The target is a DUF4423 domain-containing protein from Actinomycetes.

Target sequence: MVIMSSTIFNSQFENCMRLLVALDKLETAVTATELADADFAATYARHFGLGRTDLHGSTAFVNAIYTQRRSKAHEAIQLLVAHGYAYADHAGDVPRFTISESGAHLVSHVSSSYAQHYQRYVAAALAALRNDTLHLIGVKEEA

Starting minibinder sequence: NSVISKFILDLFIQFLKEAAQEYRDYMKEAKENGASKEEVEEFVRQLAQRVKNATGLVEDMMQAN

The predicted pose of the binder on its target:
């Protein structure tokens, strides 16, 4: 059904802008997986508001949305690096990313209520992921 | 006054084109498949919210001063 396609709509623009704002807020080097997971949790948590209501129906839809969001997030990180808005540090076991001066300048006046809420949520999400205290709804349904 | 990069603007324009196309495709499929009024209204709300959020971010970036 077309409605299922639209619920996982995940444009490159939306991902690039959210992740740039996230890198600016986080002030720490993050892996692509950490950034993608924190971003998903920040946007999904606001949508559900901790209400615990399954608005998307089956677990398969939530898993598909997460997989697509993660894939698009990795593409967006690559674009941000390619255009000089983020740095990739390859010194460790996996690449870690930080915002560049150009990236920070681009988002220096982002101040909407939407952006401020996202920034707070993504910072809280990263902290929870690093402390293993966050469970992504419907994306970690294993035995 | 900041000049928003061509990269960001091109991505935003592509997003708007994709949103418009997805709206047209959904409405065609919903009509052909008899989607409920509630399903159609929810799709429209979600799409409109995403466009509004994207536009707000671009507006903020254009006001980077």
């Amino acid at each position: 059904m077309v409605i299922m396609s639209s619920t996982i709509f995940n444009s490159q623009f939306e991902n690039c802008m959210r992740l740039l704002v996230a890198l600016d807020k986080l002030e720490t080097a993050v892996t692509a997986t950490e950034l993608a997971d924190a971003d998903f949790a920040a946007t999904y948590a606001r949508h559900f508001g901790l209400g615990r209501t399954d608005l998307h129906g089956s677990t398969a839809f939530v898993n598909a949305i997460y997989t697509q969001r993660r894939s698009k997030a990795h593409e967006a990180i690559q674009l941000l690096v390619a255009h000089g808005y983020a740095y990739a540090d390859h010194a460790g076991d996996v690449p870690r990313f930080t915002i560049s001066e150009s990236g920070a300048h681009l988002v220096s006046h982002v101040s909407s209520s939407y952006a401020q809420h996202y920034q707070r949520y993504v910072a809280a999400a990263l902290a929870a992921l690093r402390n293993d205290t966050l469970h992504l709804i419907g994306v970690k349904e294993e035995a | 006054n900041s000049v928003i990069s061509k990269f960001i603007l091109d991505l935003f324009i592509q997003f708007l084109k994709e949103a418009a196309q997805e709206y047209r495709d959904y409405m065609k499929e919903a009509k052909e498949n008899g989607a409920s009024k509630e399903e159609v209204e929810e799709f429209v709300r979600q799409l409109a919210q995403r466009v509004k959020n994207a536009t707000g971010l671009v507006e903020d970036m254009m006001q980077a001063n």

All structures, and all verdicts on whether a change strengthened, weakened or maintained binding, were computed rather than measured.

## Design 1: Glu18 to Arg, Asn65 to Asp

The first design changed the binder's Glu18 to Arg in helix 1 and Asn65 to Asp at the chain's end. The old residues had only grazed the target's Ser11 and His109, respectively. The pair was predicted to be tolerated, without benefit, so the starting binder remained the parent sequence. Arg18 brushed the target's Ser11 and Gln12, while Asp65 made no lasting contact. Both probably engaged too little to matter.

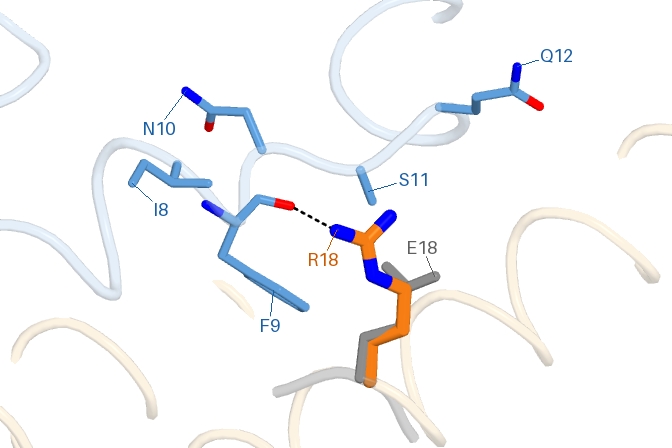
Glu18 to Arg beside target residues Ile8 through Gln12, with the old side chain gray, the new one orange and the target's residues blue. The close-ups each come from a single predicted structure, whose polar contacts are dashed; the discussion ignores those that don't recur across predictions.

## Design 2: Phe7 to Tyr

In helix 1, binder Phe7 lay against the target's Leu79, His83 and Tyr85. Changing it to Tyr added a hydroxyl group. The design ranked about level with the parent sequence and was set aside. Tyr7 kept only His83, but binder Ile8 picked up the contact with Tyr85, which may have compensated.

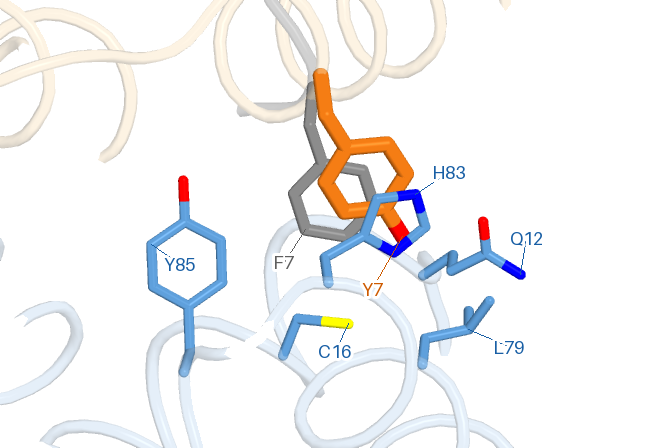
Phe7 to Tyr, with the target's Leu79, His83 and Tyr85.

## Design 3: Leu11 to Phe

One turn along, Leu11 to Phe enlarged a binder side chain nestled among the target's Gln12, Phe13 and Cys16. The modelled interface deteriorated sharply, and Leu stayed. Phe11 kept those neighbors and also reached target Leu79, so the contacts alone do not explain the drop. The rigid ring may have been too bulky to sit comfortably.

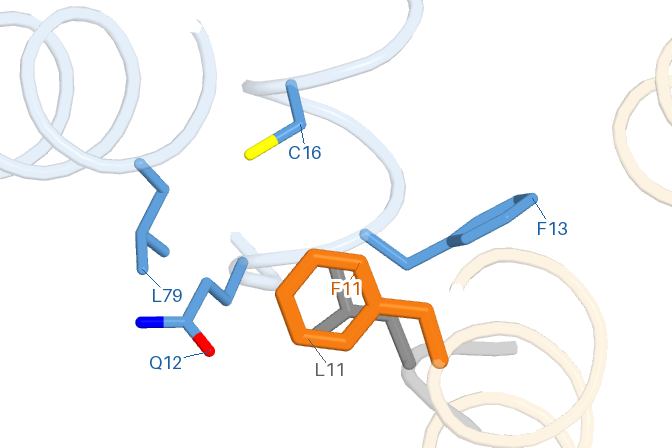
Leu11 to Phe among the target's Gln12, Phe13, Cys16 and Leu79.

## Design 4: Phe7 to Leu, Asn33 to Lys

Phe7 to Leu removed the binder ring facing the target's Leu79, His83 and Tyr85, while Asn33 to Lys replaced a helix 1 residue that skimmed target Met1. The ranking hardly moved, and neither change was kept. Lys33 found no stable partner. Leu7 covered the same residues as Phe, and binder Leu11 gained Leu79, suggesting that this patch did not require an aromatic ring.

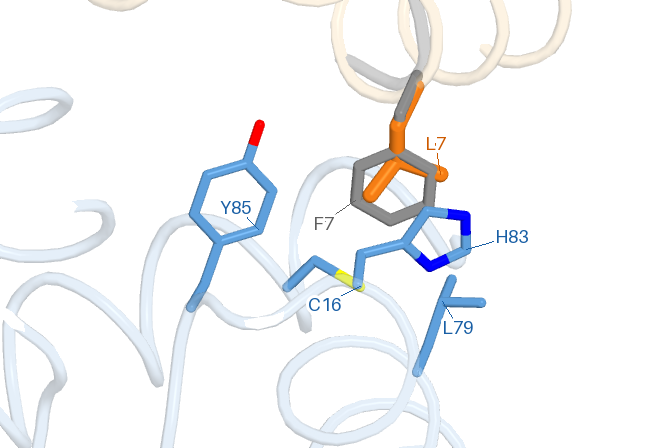
Phe7 to Leu facing the target's Cys16, Leu79, His83 and Tyr85.

## Design 5: Phe15 to Trp, Glu29 to Arg

This design combined Phe15 to Trp with Glu29 to Arg, both in the binder's first helix. Phe15 had rested on the target's Phe13 and Glu14, whereas Glu29 scarcely reached its Val2. The result ranked far lower and was discarded. The binder could not be placed reliably, leaving no new contacts to interpret. Crowding by the larger Trp is plausible, but the charge reversal at position 29 could also have contributed.

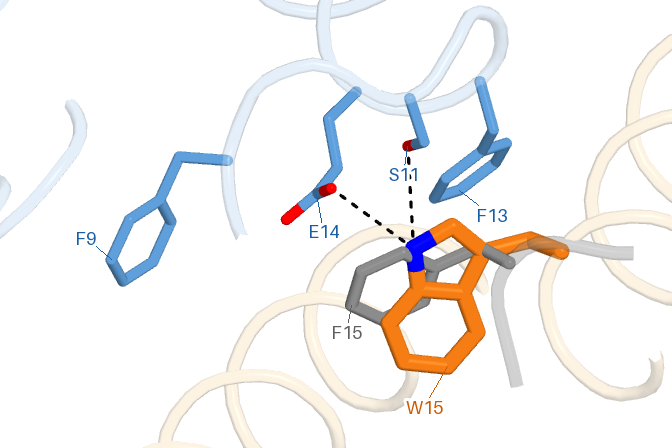
Phe15 to Trp, with the target's Phe9, Ser11, Phe13 and Glu14.

## Design 6: Phe7 to Ile

Binder Phe7 to Ile offered the target's Leu79, His83 and Tyr85 an isomer of Leu. The change was predicted to be damaging and was dropped. Ile7 touched only His83, and binder Leu11 lost target Cys16, although binder Ile8 and Phe43 gained target Tyr85 and Met4, respectively. Tyr7 had given up the same partners as Ile7 without penalty, so a likelier cause is shape: Ile branches next to the backbone and may have disturbed neighboring packing.

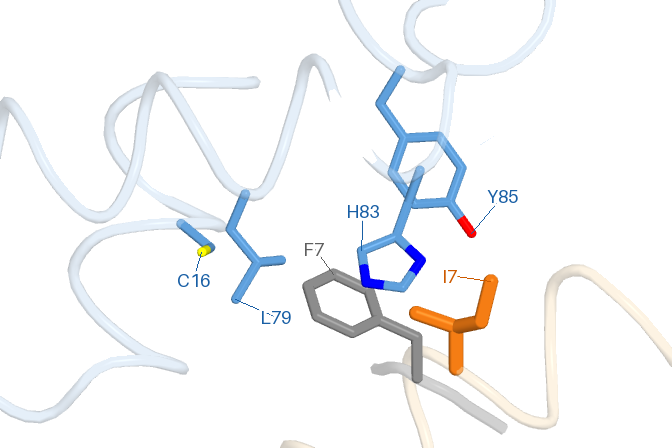
Phe7 to Ile near the target's Cys16, Leu79, His83 and Tyr85.

## Design 7: Gln63 to Asn

Late in helix 2, Gln63 to Asn shortened a binder residue that had no persistent contact with the target. The modelled interface was essentially unchanged, and the parent sequence stood. Asn63 was equally unengaged, which probably explains why exchanging these amides mattered so little.

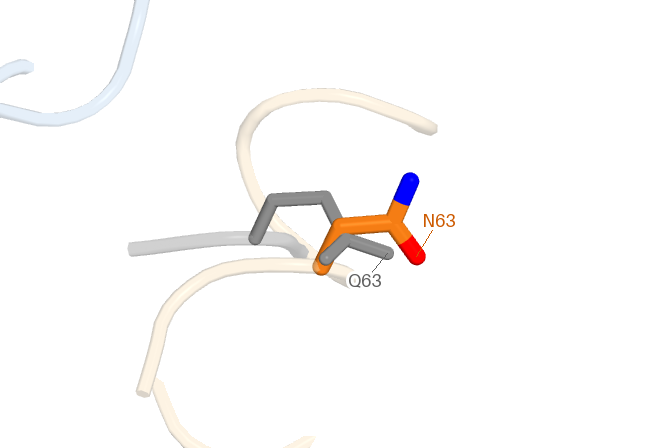
Gln63 to Asn, with no target residue near enough to be drawn.

## Design 8: Ser5 to Pro, Asn33 to Gln

Ser5, in the binder's opening loop, had hydrogen-bonded to target Tyr85, and binder Asn33 had lightly touched target Met1. With Ser5 changed to Pro and Asn33 to Gln, the design ranked higher and became the parent sequence.

Pro5 traded the hydrogen bond for nonpolar contact with target Leu106, while Gln33 had no steady partner. Elsewhere, binder Asp60 formed a hydrogen bond to the backbone of target Ser111. Proline restricts backbone motion and may have steadied the entry into helix 1, but neither change was tested alone, so the credit belongs to the pair.

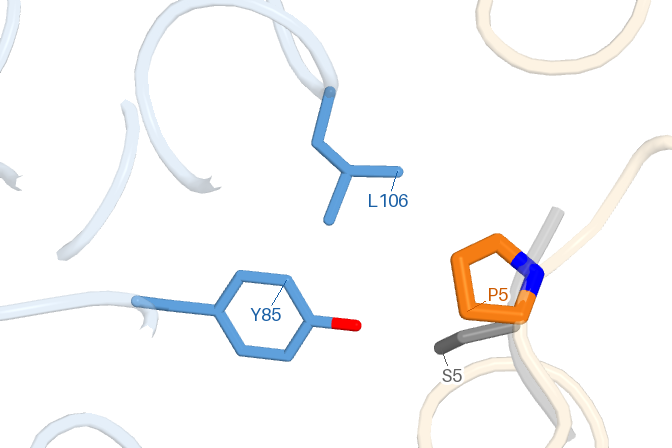
Ser5 to Pro beside the target's Tyr85 and Leu106.

## Design 9: Leu57 to Met

In helix 2, binder Leu57 sat against the target's Met17 and Val110. Changing it to Met was predicted to be neutral, so Leu was retained. Met57 held both contacts and extended to target Val21. Its extra reach may have been offset by the cost of ordering a more flexible side chain.

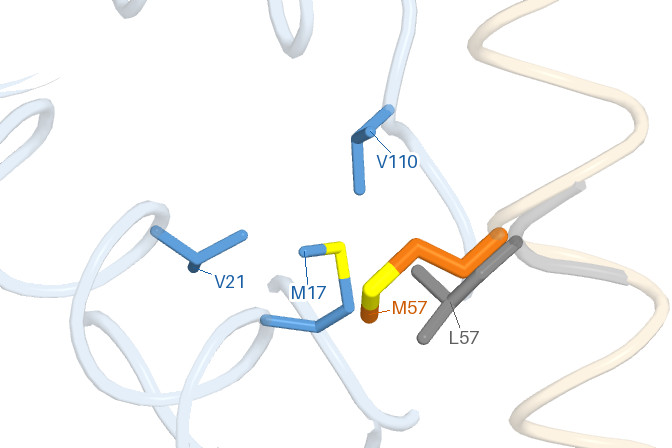
Leu57 to Met against the target's Met17, Val21 and Val110.

## Design 10: Phe7 to Leu

Binder Phe7 to Leu returned, this time alone, at the patch formed by the target's Leu79, His83 and Tyr85. It ranked alongside the parent sequence and was not adopted. Leu7 again preserved those contacts while binder Leu11 gained Leu79, supporting the idea that Leu could stand in for the ring.

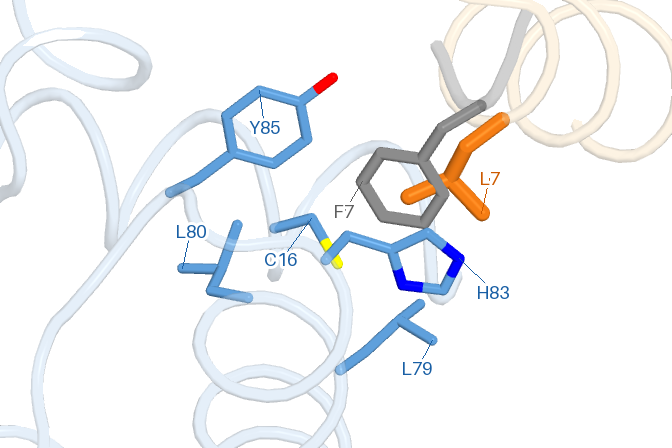
Phe7 to Leu, with the target's Cys16, Leu79, Leu80, His83 and Tyr85.

## Design 11: Ile8 to Val

Ile8 to Val trimmed one carbon from a binder side chain in helix 1 that touched the target's Met17 and Leu106. The modelled interface improved, and Val8 entered the parent sequence.

Val8 kept only Leu106, but binder Phe7 now also reached the target's Cys16 and Leu80, and binder Gln33 met target Met1. The smaller residue probably let its neighbor settle more deeply. A side chain can give up a contact of its own and still help the overall fit.

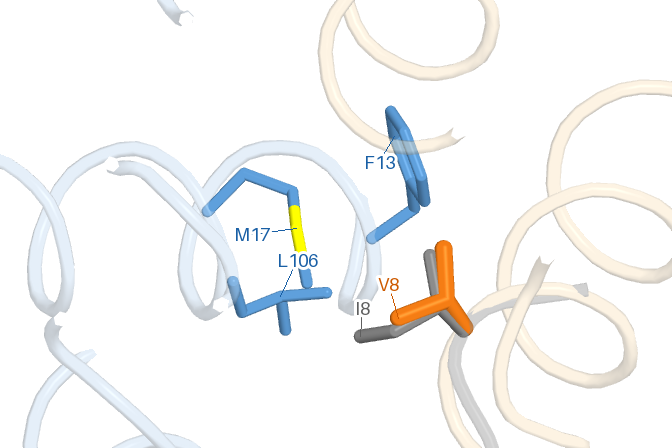
Ile8 to Val near the target's Phe13, Met17 and Leu106.

## Design 12: Phe7 to Ile, Ala54 to Asp

Here binder Phe7 to Ile came with Ala54 to Asp in helix 2. Phe7 by now touched the target's Cys16, Leu79, Leu80, His83 and Tyr85, and Ala54 lay on its Phe13. The combination was predicted to be severely damaging and went no further.

Ile7 retained just His83 and Tyr85. Asp54 still touched Phe13 but brought a negative charge close to target Glu14. Lost packing and charge repulsion may both have hurt. Ile7 had already ranked lower alone, though Asp54's share was never isolated.

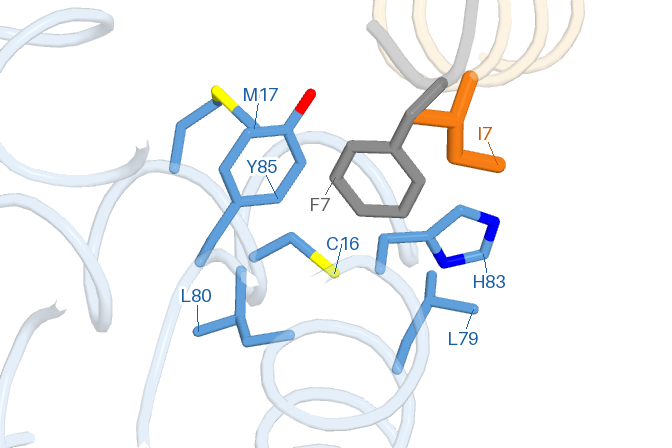
Phe7 to Ile amid the target's Cys16, Met17, Leu79, Leu80, His83 and Tyr85.

## Design 13: Glu29 to Asp

Binder Glu29 leaned on target Ile3, and changing it to Asp kept the charge on a shorter side chain. The ranking held steady, leaving Glu in place. Asp29 lost regular contact with the target. Binder Leu47 gained target Ile8, while binder Leu11 and Asp60 slipped off target Gln12 and His109, respectively. The contact at position 29 apparently contributed little.

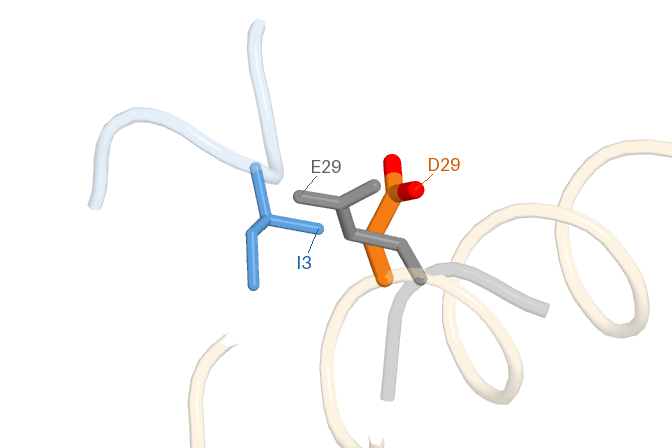
Glu29 to Asp beside the target's Ile3.

## Design 14: Glu22 to Phe

Glu22 to Phe put an aromatic ring in the binder's first helix, where the acid had only brushed the target's Ser5, Thr7 and Ile8. This change was predicted to be advantageous and was carried forward.

Phe22 settled against Met4 and Phe9 in the target's N-terminal loop. Binder Phe15 and Glu18 also gained Phe9, and Phe15 reached target Ser11, although binder Gln33 lost target Met1. The ring likely gave the loop's hydrophobic side chains a surface to gather on, which a carboxylate could not offer.

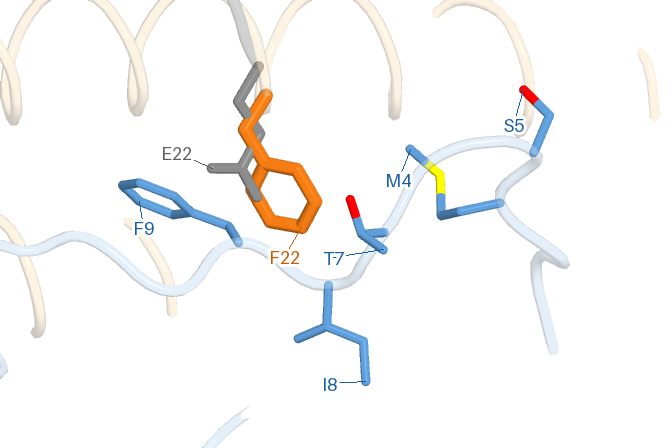
Glu22 to Phe, with the target's Met4, Ser5, Thr7, Ile8 and Phe9.

## Design 15: Phe12 to Met

In helix 1, binder Phe12 rested against target Phe13. Changing Phe12 to Met made the modelled interface deteriorate, so the parent sequence was kept. Met12 still touched Phe13, but binder Val8 lost target Leu106, and binder Gln33 lost both target Val2 and a hydrogen bond to the Ile3 backbone. New contacts with the target's Ser5 and Ser6 evidently did not compensate. The flat ring may have positioned the binder better than flexible Met.

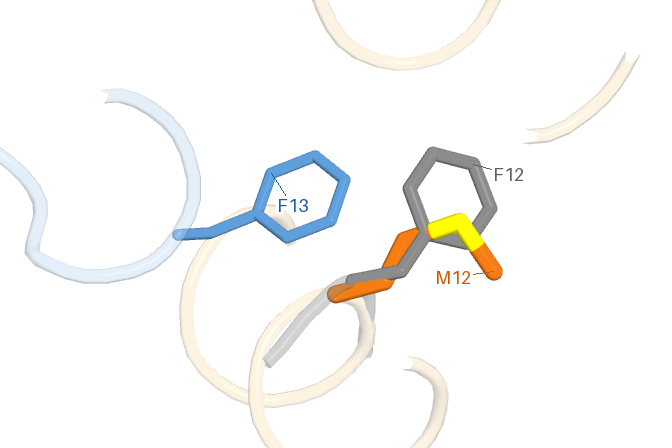
Phe12 to Met against the target's Phe13.

## Design 16: Glu18 to Val

Glu18 to Val placed a short hydrophobic side chain where the binder's acid now lay against target Phe9. The design ranked lower and was not kept. Val18 still touched Phe9, but binder Gln33 lost its hydrogen bond to target Ile3, and binder Asn53 parted from target Tyr114. Val suits the middle of a helix less well than Glu or the previously tolerated Arg, which might account for these distant shifts.

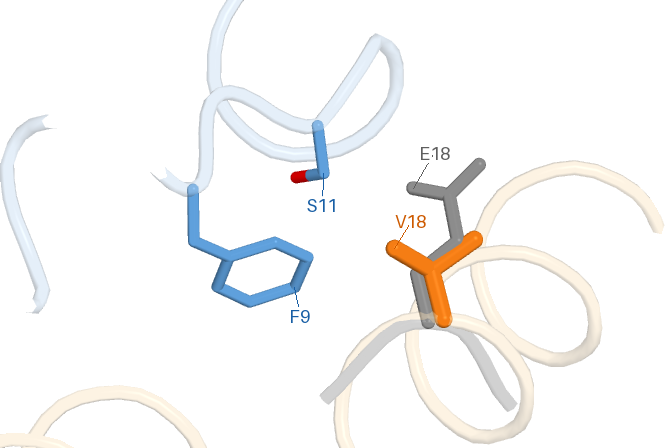
Glu18 to Val near the target's Phe9 and Ser11.

## The best design

Design 14 was the best overall and ranked far higher than the start. It carried Ser5 to Pro, Ile8 to Val, Glu22 to Phe and Asn33 to Gln, and its interface was predicted with confidence.

Final sequence: NSVIPKFVLDLFIQFLKEAAQFYRDYMKEAKEQGASKEEVEEFVRQLAQRVKNATGLVEDMMQAN

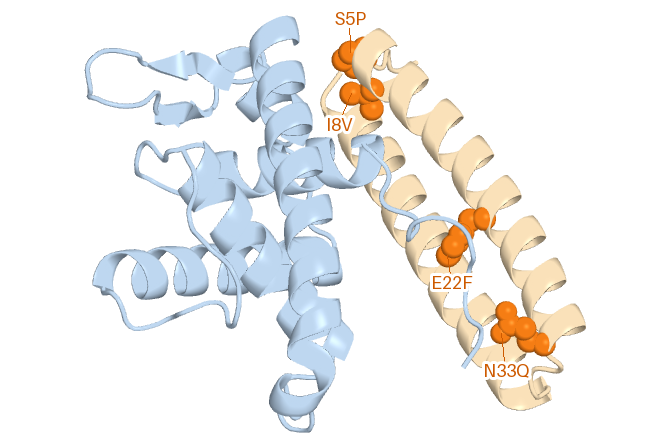
The final complex, with the target pale blue, the binder pale orange and the side chains that differ from the start as orange spheres.

## What this target wants from a binder

The predictions favor a hydrophobic cradle around target Phe13, built here from binder Leu11, Phe12, Phe15, Ala54 and Val58. Beside it, they favor Phe at binder position 7 for the patch around target Leu79, His83 and Tyr85, with Leu and Tyr tolerated in earlier parent sequences. Target Leu106 was well served by the binder's compact Val8, together with Met61 and Pro5, the latter tested only alongside Gln33.

For the target's N-terminal loop, the models prefer Phe at binder position 22, against target Met4 and Phe9. Binder Gln33, Glu39 and Arg50 hydrogen-bonded to that loop's backbone, and Arg50 formed a salt bridge with target Glu14. Across the site, either Leu or Met at binder position 57 covered target Val110, while binder Asp60 hydrogen-bonded to the backbone of target Ser111.

In the binder, the predictions argue against Ile at position 7, the bulk of Phe at 11, Met in place of the ring at 12 and Val at 18. Trp at 15 and an acid at 54, near target Glu14, also deserve caution, although each appeared only with another change. Overall, they favor nonpolar side chains shaped to fit each site over simply adding bulk or contacts.